The target is a DUF3828 domain-containing protein from Acinetobacter.

Target sequence: MNFFYKSSLFATCLLISISSFSSDDLQINTIKEIYQLGKKLQQGDTLLQAYYDESLESAFHKLTVENAEDCPHMWYDSMWQSNDNEYNQKPSFTKVGQNLVRVKLAAYGNSSSKSVTYRLSCKSGVCKISDIIDINGSLKNQLVMQCQ

Starting nanobody, numbered sequentially along its chain: EVQLVESGGGVVQPGGSLRLSCAASGFTFSAETMYWYRQAAGIERELIASIPDNSRGLYVDSVKGRFTISRDNSENTMYLQMNSLRAEDTGLYYCAKLDYSSRDPDFEFGDSDYVWGQGTLVTVSS

Here is the predicted structure of the unmutated complex.
Amino acid sequence: MNFFYKSSLFATCLLISISSFSSDDLQINTIKEIYQLGKKLQQGDTLLQAYYDESLESAFHKLTVENAEDCPHMWYDSMWQSNDNEYNQKPSFTKVGQNLVRVKLAAYGNSSSKSVTYRLSCKSGVCKISDIIDINGSLKNQLVMQCQ
Amino acid sequence: EVQLVESGGGVVQPGGSLRLSCAASGFTFSAETMYWYRQAAGIERELIASIPDNSRGLYVDSVKGRFTISRDNSENTMYLQMNSLRAEDTGLYYCAKLDYSSRDPDFEFGDSDYVWGQGTLVTVSS
């Protein structure tokens, strides 16, 4: 008797889990779609701005013309980790924490492999970028502290 | 069932304007990035514009400044306003979305990874 109940409940839970997208799947697929679109449009950070959440967009809008040349992100494309408008590195995608997707960009030409990590904020089935983190640290922090 | 139905195509002179619509059903429209593609005779489909959920349009260079993509999430409808039309804009215009039911970890989404409408024909001729 009791063994039968445990088996039935276990099977029900597994079926439900298999049939639906997880939060991790949505986060990875959002970043994958962004990179495919970036390759097709030959775009980087301009494209990413369309996916910023309110907090990151607010930090970006505090940027002024007087500070533009002193801000690292005016000269560096976070999405492709390059100064040279290179949109051809092959990305790979890994969940590396809660709401964190790492993109590893394969080496290309003389450029070594690089990584960038996206923090995501997801509401009602929609994921937006709340921060971008690379070798230089948090973009949001840089925008607030360095690009006044 | 996911359905995408384009409308608003027609014949127009160079310099003219058209407004395309894409009526969507069978999915949570407000959560999806939507795409406009076009296909000229004898050519593969090409992306021309995309719109994430926040109404900020993204464009290929050849249509920037002439085309405006927009969406009305309350009506489950996407639009493409096309101004200053040129002969090379002639083609079949498709709306599309990615099919997230795929669990392929690969980056490369091909045409079979999208859901397509039937297309609406735009002809720009004098």

All structures and binding outcomes here are computed predictions, not laboratory measurements.

The first variant makes two replacements in the binder, Thr33Ile and Asn54Gly. In the starting design, which serves as the template, Thr33 of CDR1 rests against target Glu33, and Asn54 of CDR2 hydrogen-bonds to the backbone of target Ala50. The predicted binding outlook is negative, so the template stays. Ile33 touches target Tyr51 as well as Glu33, but Gly54 makes no lasting contact. The lost bond or glycine's flexibility may outweigh the added packing, although neither replacement is tested alone.

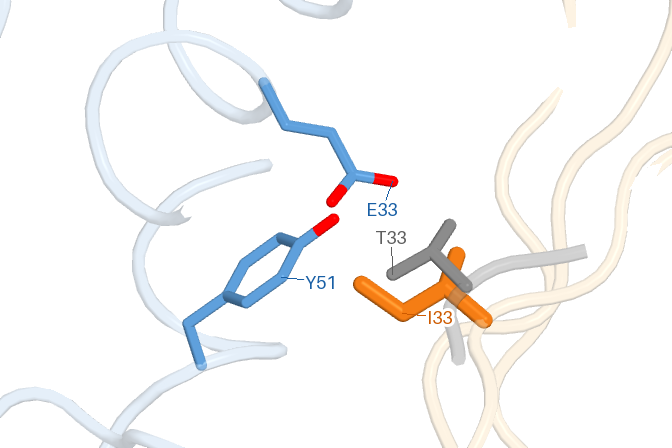
Thr33Ile beside target Glu33 and Tyr51, with the old side chain in gray, the new one in orange and target residues in blue. Each close-up shows one of several predicted models, with close polar atoms joined by dashes; the text follows the consensus of the predictions, so the two can differ.

Tyr100Glu changes a CDR3 residue that lies against target Asn29 and hydrogen-bonds to target Glu33. Modelling places this variant below the template, and it is set aside. Glu100 loses both contacts and touches target Phe21 instead. A carboxylate normally cannot donate a hydrogen bond as tyrosine does, and its charge probably repels target Glu33.

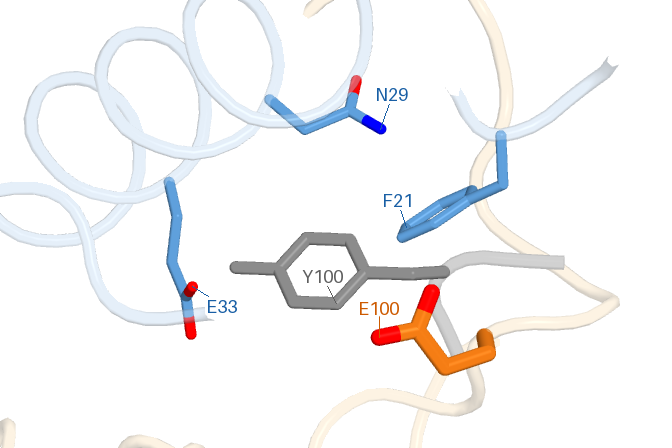
Tyr100Glu with target Phe21, Asn29 and Glu33.

Thr33Asn is paired with Phe109His. Binder Thr33 touches target Glu33, while Phe109 of CDR3 lies across target Lys32, Glu33 and Gln36 and bonds to Gln36 through its backbone. The predicted effect on binding is negative, and neither replacement is kept. Asn33 adds a hydrogen bond to target Glu33 and His109 adds one to Gln36, but the histidine no longer covers Lys32 or Glu33. Extra hydrogen bonds may not repay lost packing, since polar groups must shed water to form them.

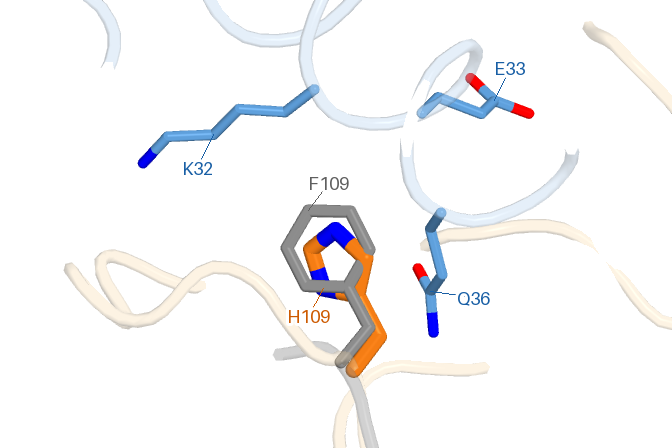
Phe109His with target Lys32, Glu33 and Gln36.

Tyr35Phe removes the hydroxyl from a CDR1 residue that hydrogen-bonds to target Glu33 and sits against both Glu33 and Leu37. The computed binding outlook is neutral, leaving the template unchanged. Phe35 retains only the Leu37 contact, and binder Phe109 also slips off Glu33. This particular hydrogen bond appears to contribute little on balance.

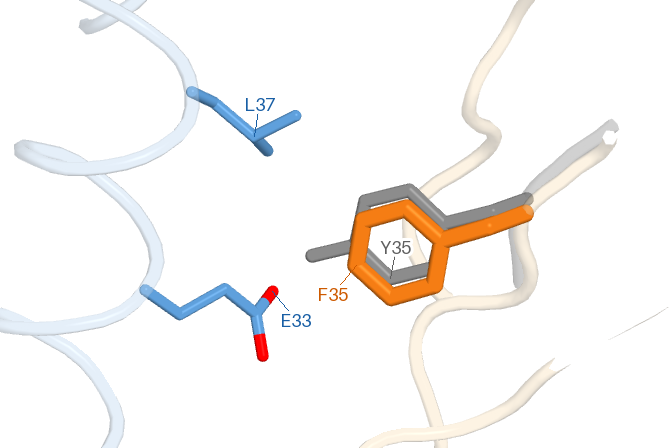
Tyr35Phe with target Glu33 and Leu37.

Tyr114Val puts a small, branched side chain in CDR3, where the tyrosine only grazes target Gln36 and Lys40. The prediction places it far below the template, and it is dropped. No reliable bound arrangement emerges. Such light contacts do not explain so large a loss; the ring may instead support the shape of CDR3.

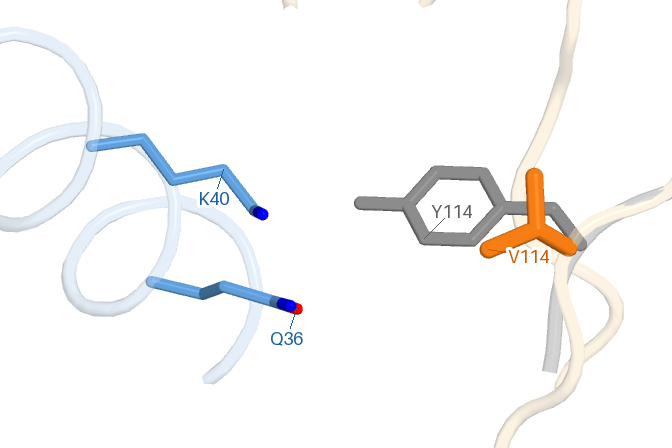
Tyr114Val, laid onto the template's pose, with target Gln36 and Lys40.

Leu98Asp and Gly110His both alter CDR3, where Leu98 leans on target Glu33 and Gly110 brushes target Gln36. Their predicted effect on binding is strongly negative, and the template stands. The binder can no longer be placed on the target with confidence. Aspartate may repel Glu33, or histidine may crowd a turn that needs glycine, and this variant cannot separate the two.

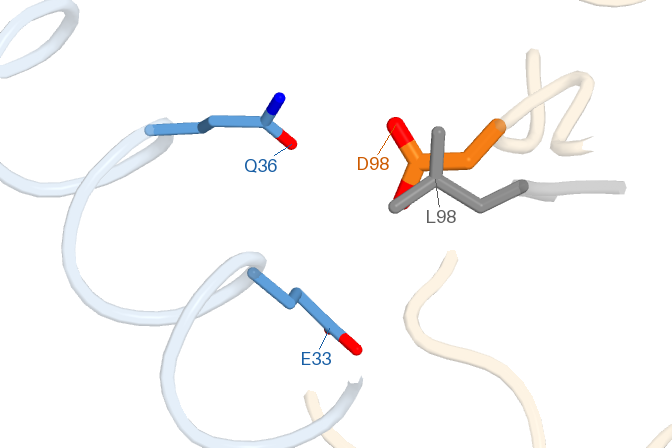
Leu98Asp with target Glu33 and Gln36.

Asn54Ile comes with Leu98Lys. In the template, Asn54 bonds to the backbone of target Ala50, and Leu98 contacts target Glu33. The expected binding outlook is negative, so both are discarded. Ile54 finds no stable partner, and Lys98 hydrogen-bonds to target Gln36 rather than pairing with Glu33. Binder Phe107 gains a backbone bond to Gln36, but binder Tyr35 and Phe109 lose packing against Glu33, and Phe109 also leaves target Lys32. These scattered losses plausibly outweigh the new bonds.

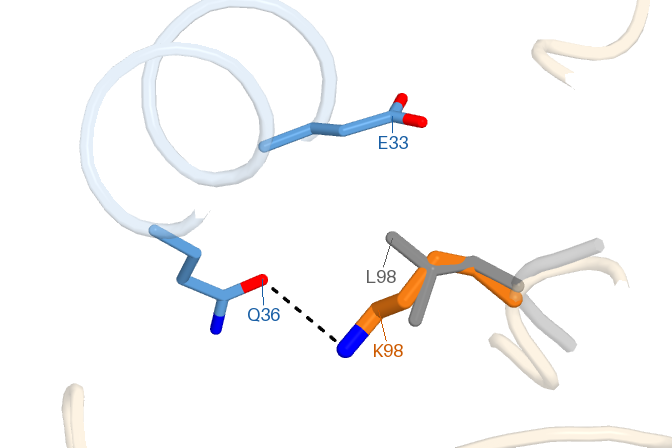
Leu98Lys with target Glu33 and Gln36.

Pro105Glu replaces a CDR3 proline whose backbone hydrogen-bonds to target Lys32. Modelling puts the variant level with the template, which is retained. Glu105 only skims Lys32, and binder Phe109 loses its contact with target Glu33. The position seems tolerant, but placing an acid near a lysine does not guarantee a salt bridge.

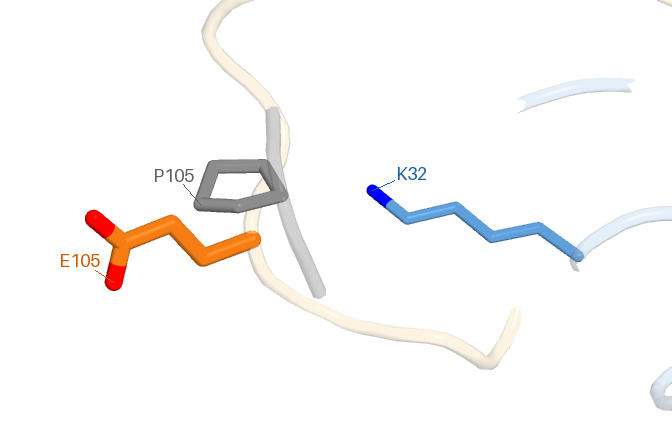
Pro105Glu with target Lys32.

Thr33Ile is now combined with Tyr59Phe. Binder Thr33 rests on target Glu33, and Tyr59 of CDR2 makes a backbone hydrogen bond to target Gln43. The computed effect on binding is negative, and the pair is not carried forward. Ile33 again reaches target Glu33 and Tyr51, while Phe59 loses the bond and has only glancing contact with Leu41 and Gln43. Both variants containing Ile33 fall short, which casts suspicion on it, but each also loses a hydrogen bond elsewhere.

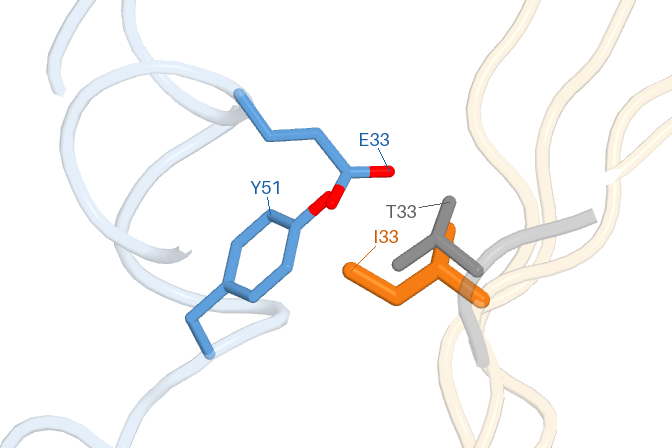
Thr33Ile with target Glu33 and Tyr51.

Ala31Val accompanies Leu98Asn. Ala31 of CDR1 just reaches target Gly125 and Val126, and Leu98 lies against target Glu33. The modelled binding outlook is neutral, so the template remains. Val31 settles against Gly125 and Val126, and Asn98 hydrogen-bonds to Glu33. However, binder Tyr35 loses its bond and packing with Glu33, and binder Asp104 loses its backbone bond to target Lys32. The gains and losses may roughly cancel.

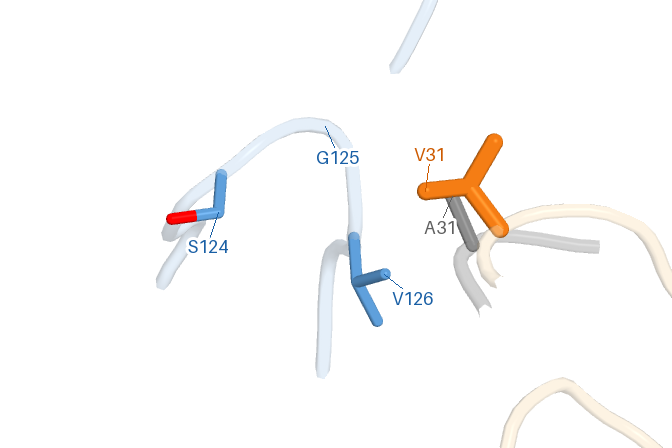
Ala31Val with target Ser124, Gly125 and Val126.

Tyr100Arg introduces a positive charge where the binder's tyrosine touches target Asn29 and hydrogen-bonds to Glu33. The prediction places this variant above the template, and it becomes the new one. Arg100 forms a salt bridge with Glu33 and lies against target Leu26. Binder Arg103 gains contact with target Asp25, and Phe109 with Asn29, although binder Thr33 leaves Glu33. Charge complementarity is a likely reason, consistent with the poorer result for glutamate here.

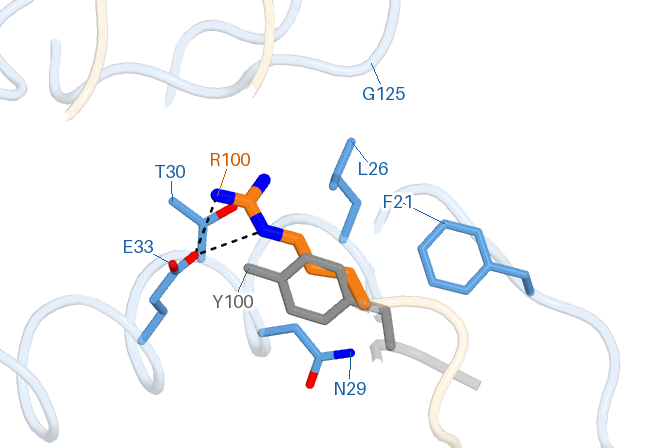
Tyr100Arg with target Phe21, Leu26, Asn29, Thr30, Glu33 and Gly125.

Tyr114Gly removes a binder side chain that, in this template, makes only faint contact with target Gln36. The predicted effect on binding is strongly negative, so tyrosine stays. As with valine, the model finds no dependable complex. The contacts again offer no explanation, but two large losses at one position strengthen the inference that this ring supports the loop.

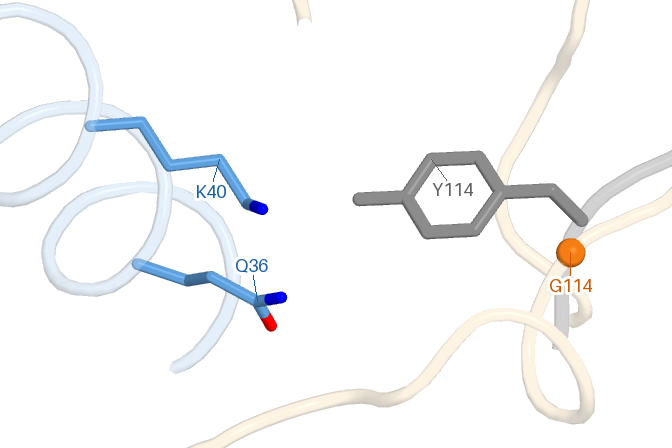
Tyr114Gly with target Gln36 and Lys40.

Leu58Phe and Arg100Trp add two aromatic side chains. Leu58 of CDR2 currently touches target Leu41, while Arg100 contacts target Leu26 and pairs with Glu33. The predicted binding outlook is positive, and both enter the template. Phe58 spreads over target Leu41, Gln43, Thr46, Leu47 and Ala50. Trp100 gives up the salt bridge but covers target Leu26, Asn29 and Thr30, while binder Arg103 leaves Asp25. Broader packing probably compensates for the lost charge pair, though neither replacement can be credited alone.

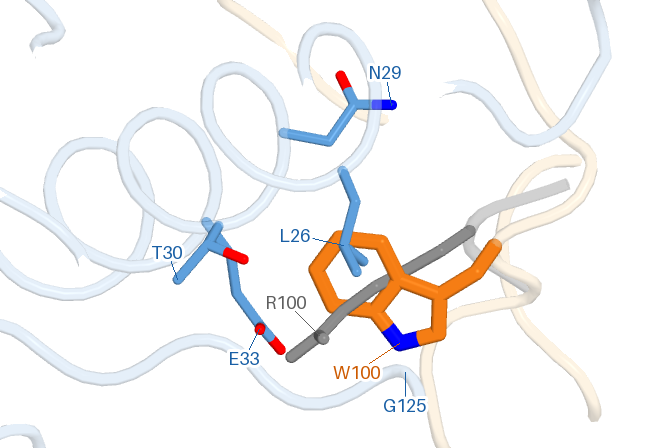
Arg100Trp with target Leu26, Asn29, Thr30, Glu33 and Gly125.

Trp100Tyr is joined by Phe107Ile, also in CDR3. Trp100 covers target Leu26, Asn29 and Thr30, and Phe107 sits among the target's Tyr35, Gln36, Lys39, Pro91 and Phe93. Modelling ranks this variant above the template, so both replacements are kept. Tyr100 contacts target Phe21, Leu26, Asn29 and Glu33 and hydrogen-bonds to Glu33. Ile107 trades the ring's packing for a backbone bond to target Lys32. Binder Pro105 and Tyr114 lose hydrogen bonds to Lys32 and Gln36 respectively, and binder Ala31 leaves Val126. Since arginine outranks tyrosine in the earlier setting, Ile107 may reseat the loop in a way that suits tyrosine, but the two effects are not isolated.

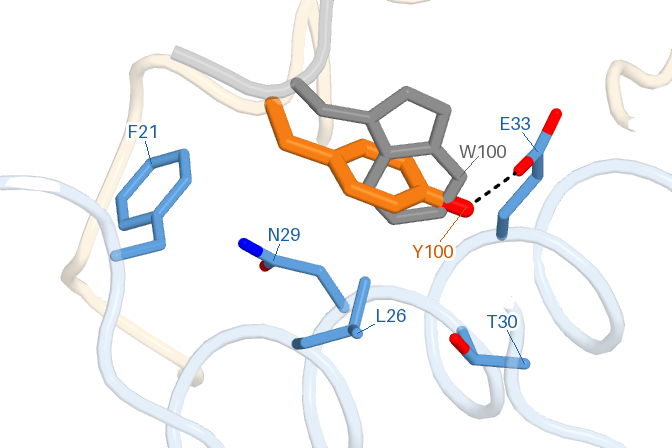
Trp100Tyr with target Phe21, Leu26, Asn29, Thr30 and Glu33.

Tyr100Phe is combined with Phe109Leu. Binder Tyr100 bonds to target Glu33 and also touches Phe21, Leu26 and Asn29, while Phe109 spans target Asn29, Lys32, Glu33 and Gln36. The computed effect on binding is negative, and the template is unchanged. Phe100 keeps only the Asn29 contact, whereas Leu109 loses Asn29 but holds the rest, including its backbone bond to Gln36. The hydroxyl may anchor the ring at position 100, although the smaller side chain at 109 could share responsibility.

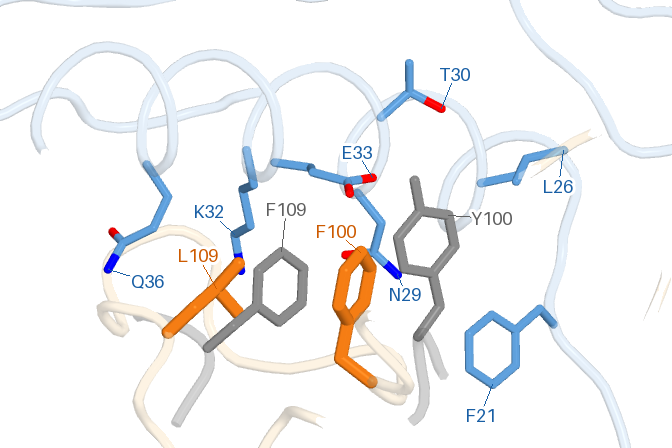
Tyr100Phe and Phe109Leu with target Phe21, Leu26, Asn29, Thr30, Lys32, Glu33 and Gln36.

The best design overall carries Leu58Phe and Phe107Ile, with position 100 back at tyrosine, and is predicted to bind far better than the start.

Its sequence: EVQLVESGGGVVQPGGSLRLSCAASGFTFSAETMYWYRQAAGIERELIASIPDNSRGFYVDSVKGRFTISRDNSENTMYLQMNSLRAEDTGLYYCAKLDYSSRDPDIEFGDSDYVWGQGTLVTVSS

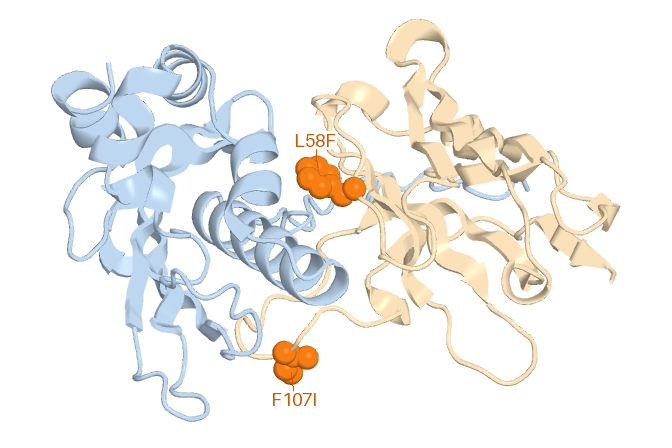
The whole final complex, with the target in pale blue, the binder in pale orange and side chains that differ from the start as orange spheres.

The predictions favor a binder that covers the target's helical surface around Asn29, Lys32, Glu33 and Gln36. Binder position 100 suits a large side chain that reaches target Leu26, with tyrosine and arginine also bonding to Glu33. Phenylalanine is preferred at 109, an uncharged residue at 98, and either tyrosine or phenylalanine at 35, against target Leu37. Backbone bonds from binder Ser102, Asp104, Ile107 and Phe109 fasten CDR3 along this helix.

Nearby, the favored designs lay an aromatic ring at binder position 58 across target Leu41, Thr46, Leu47 and Ala50. In the best design, salt bridges also join binder Asp53 to target Lys128 and binder Arg103 to target Asp25.

The predictions argue most clearly against a small residue in place of binder Tyr114 and an acid at position 100. Paired replacements suggest, less firmly, avoiding a charge at 98, isoleucine at 33, bulk at 110 and the loss of Asn54. Hydrogen bonds appear most useful when they come with packing rather than at its expense.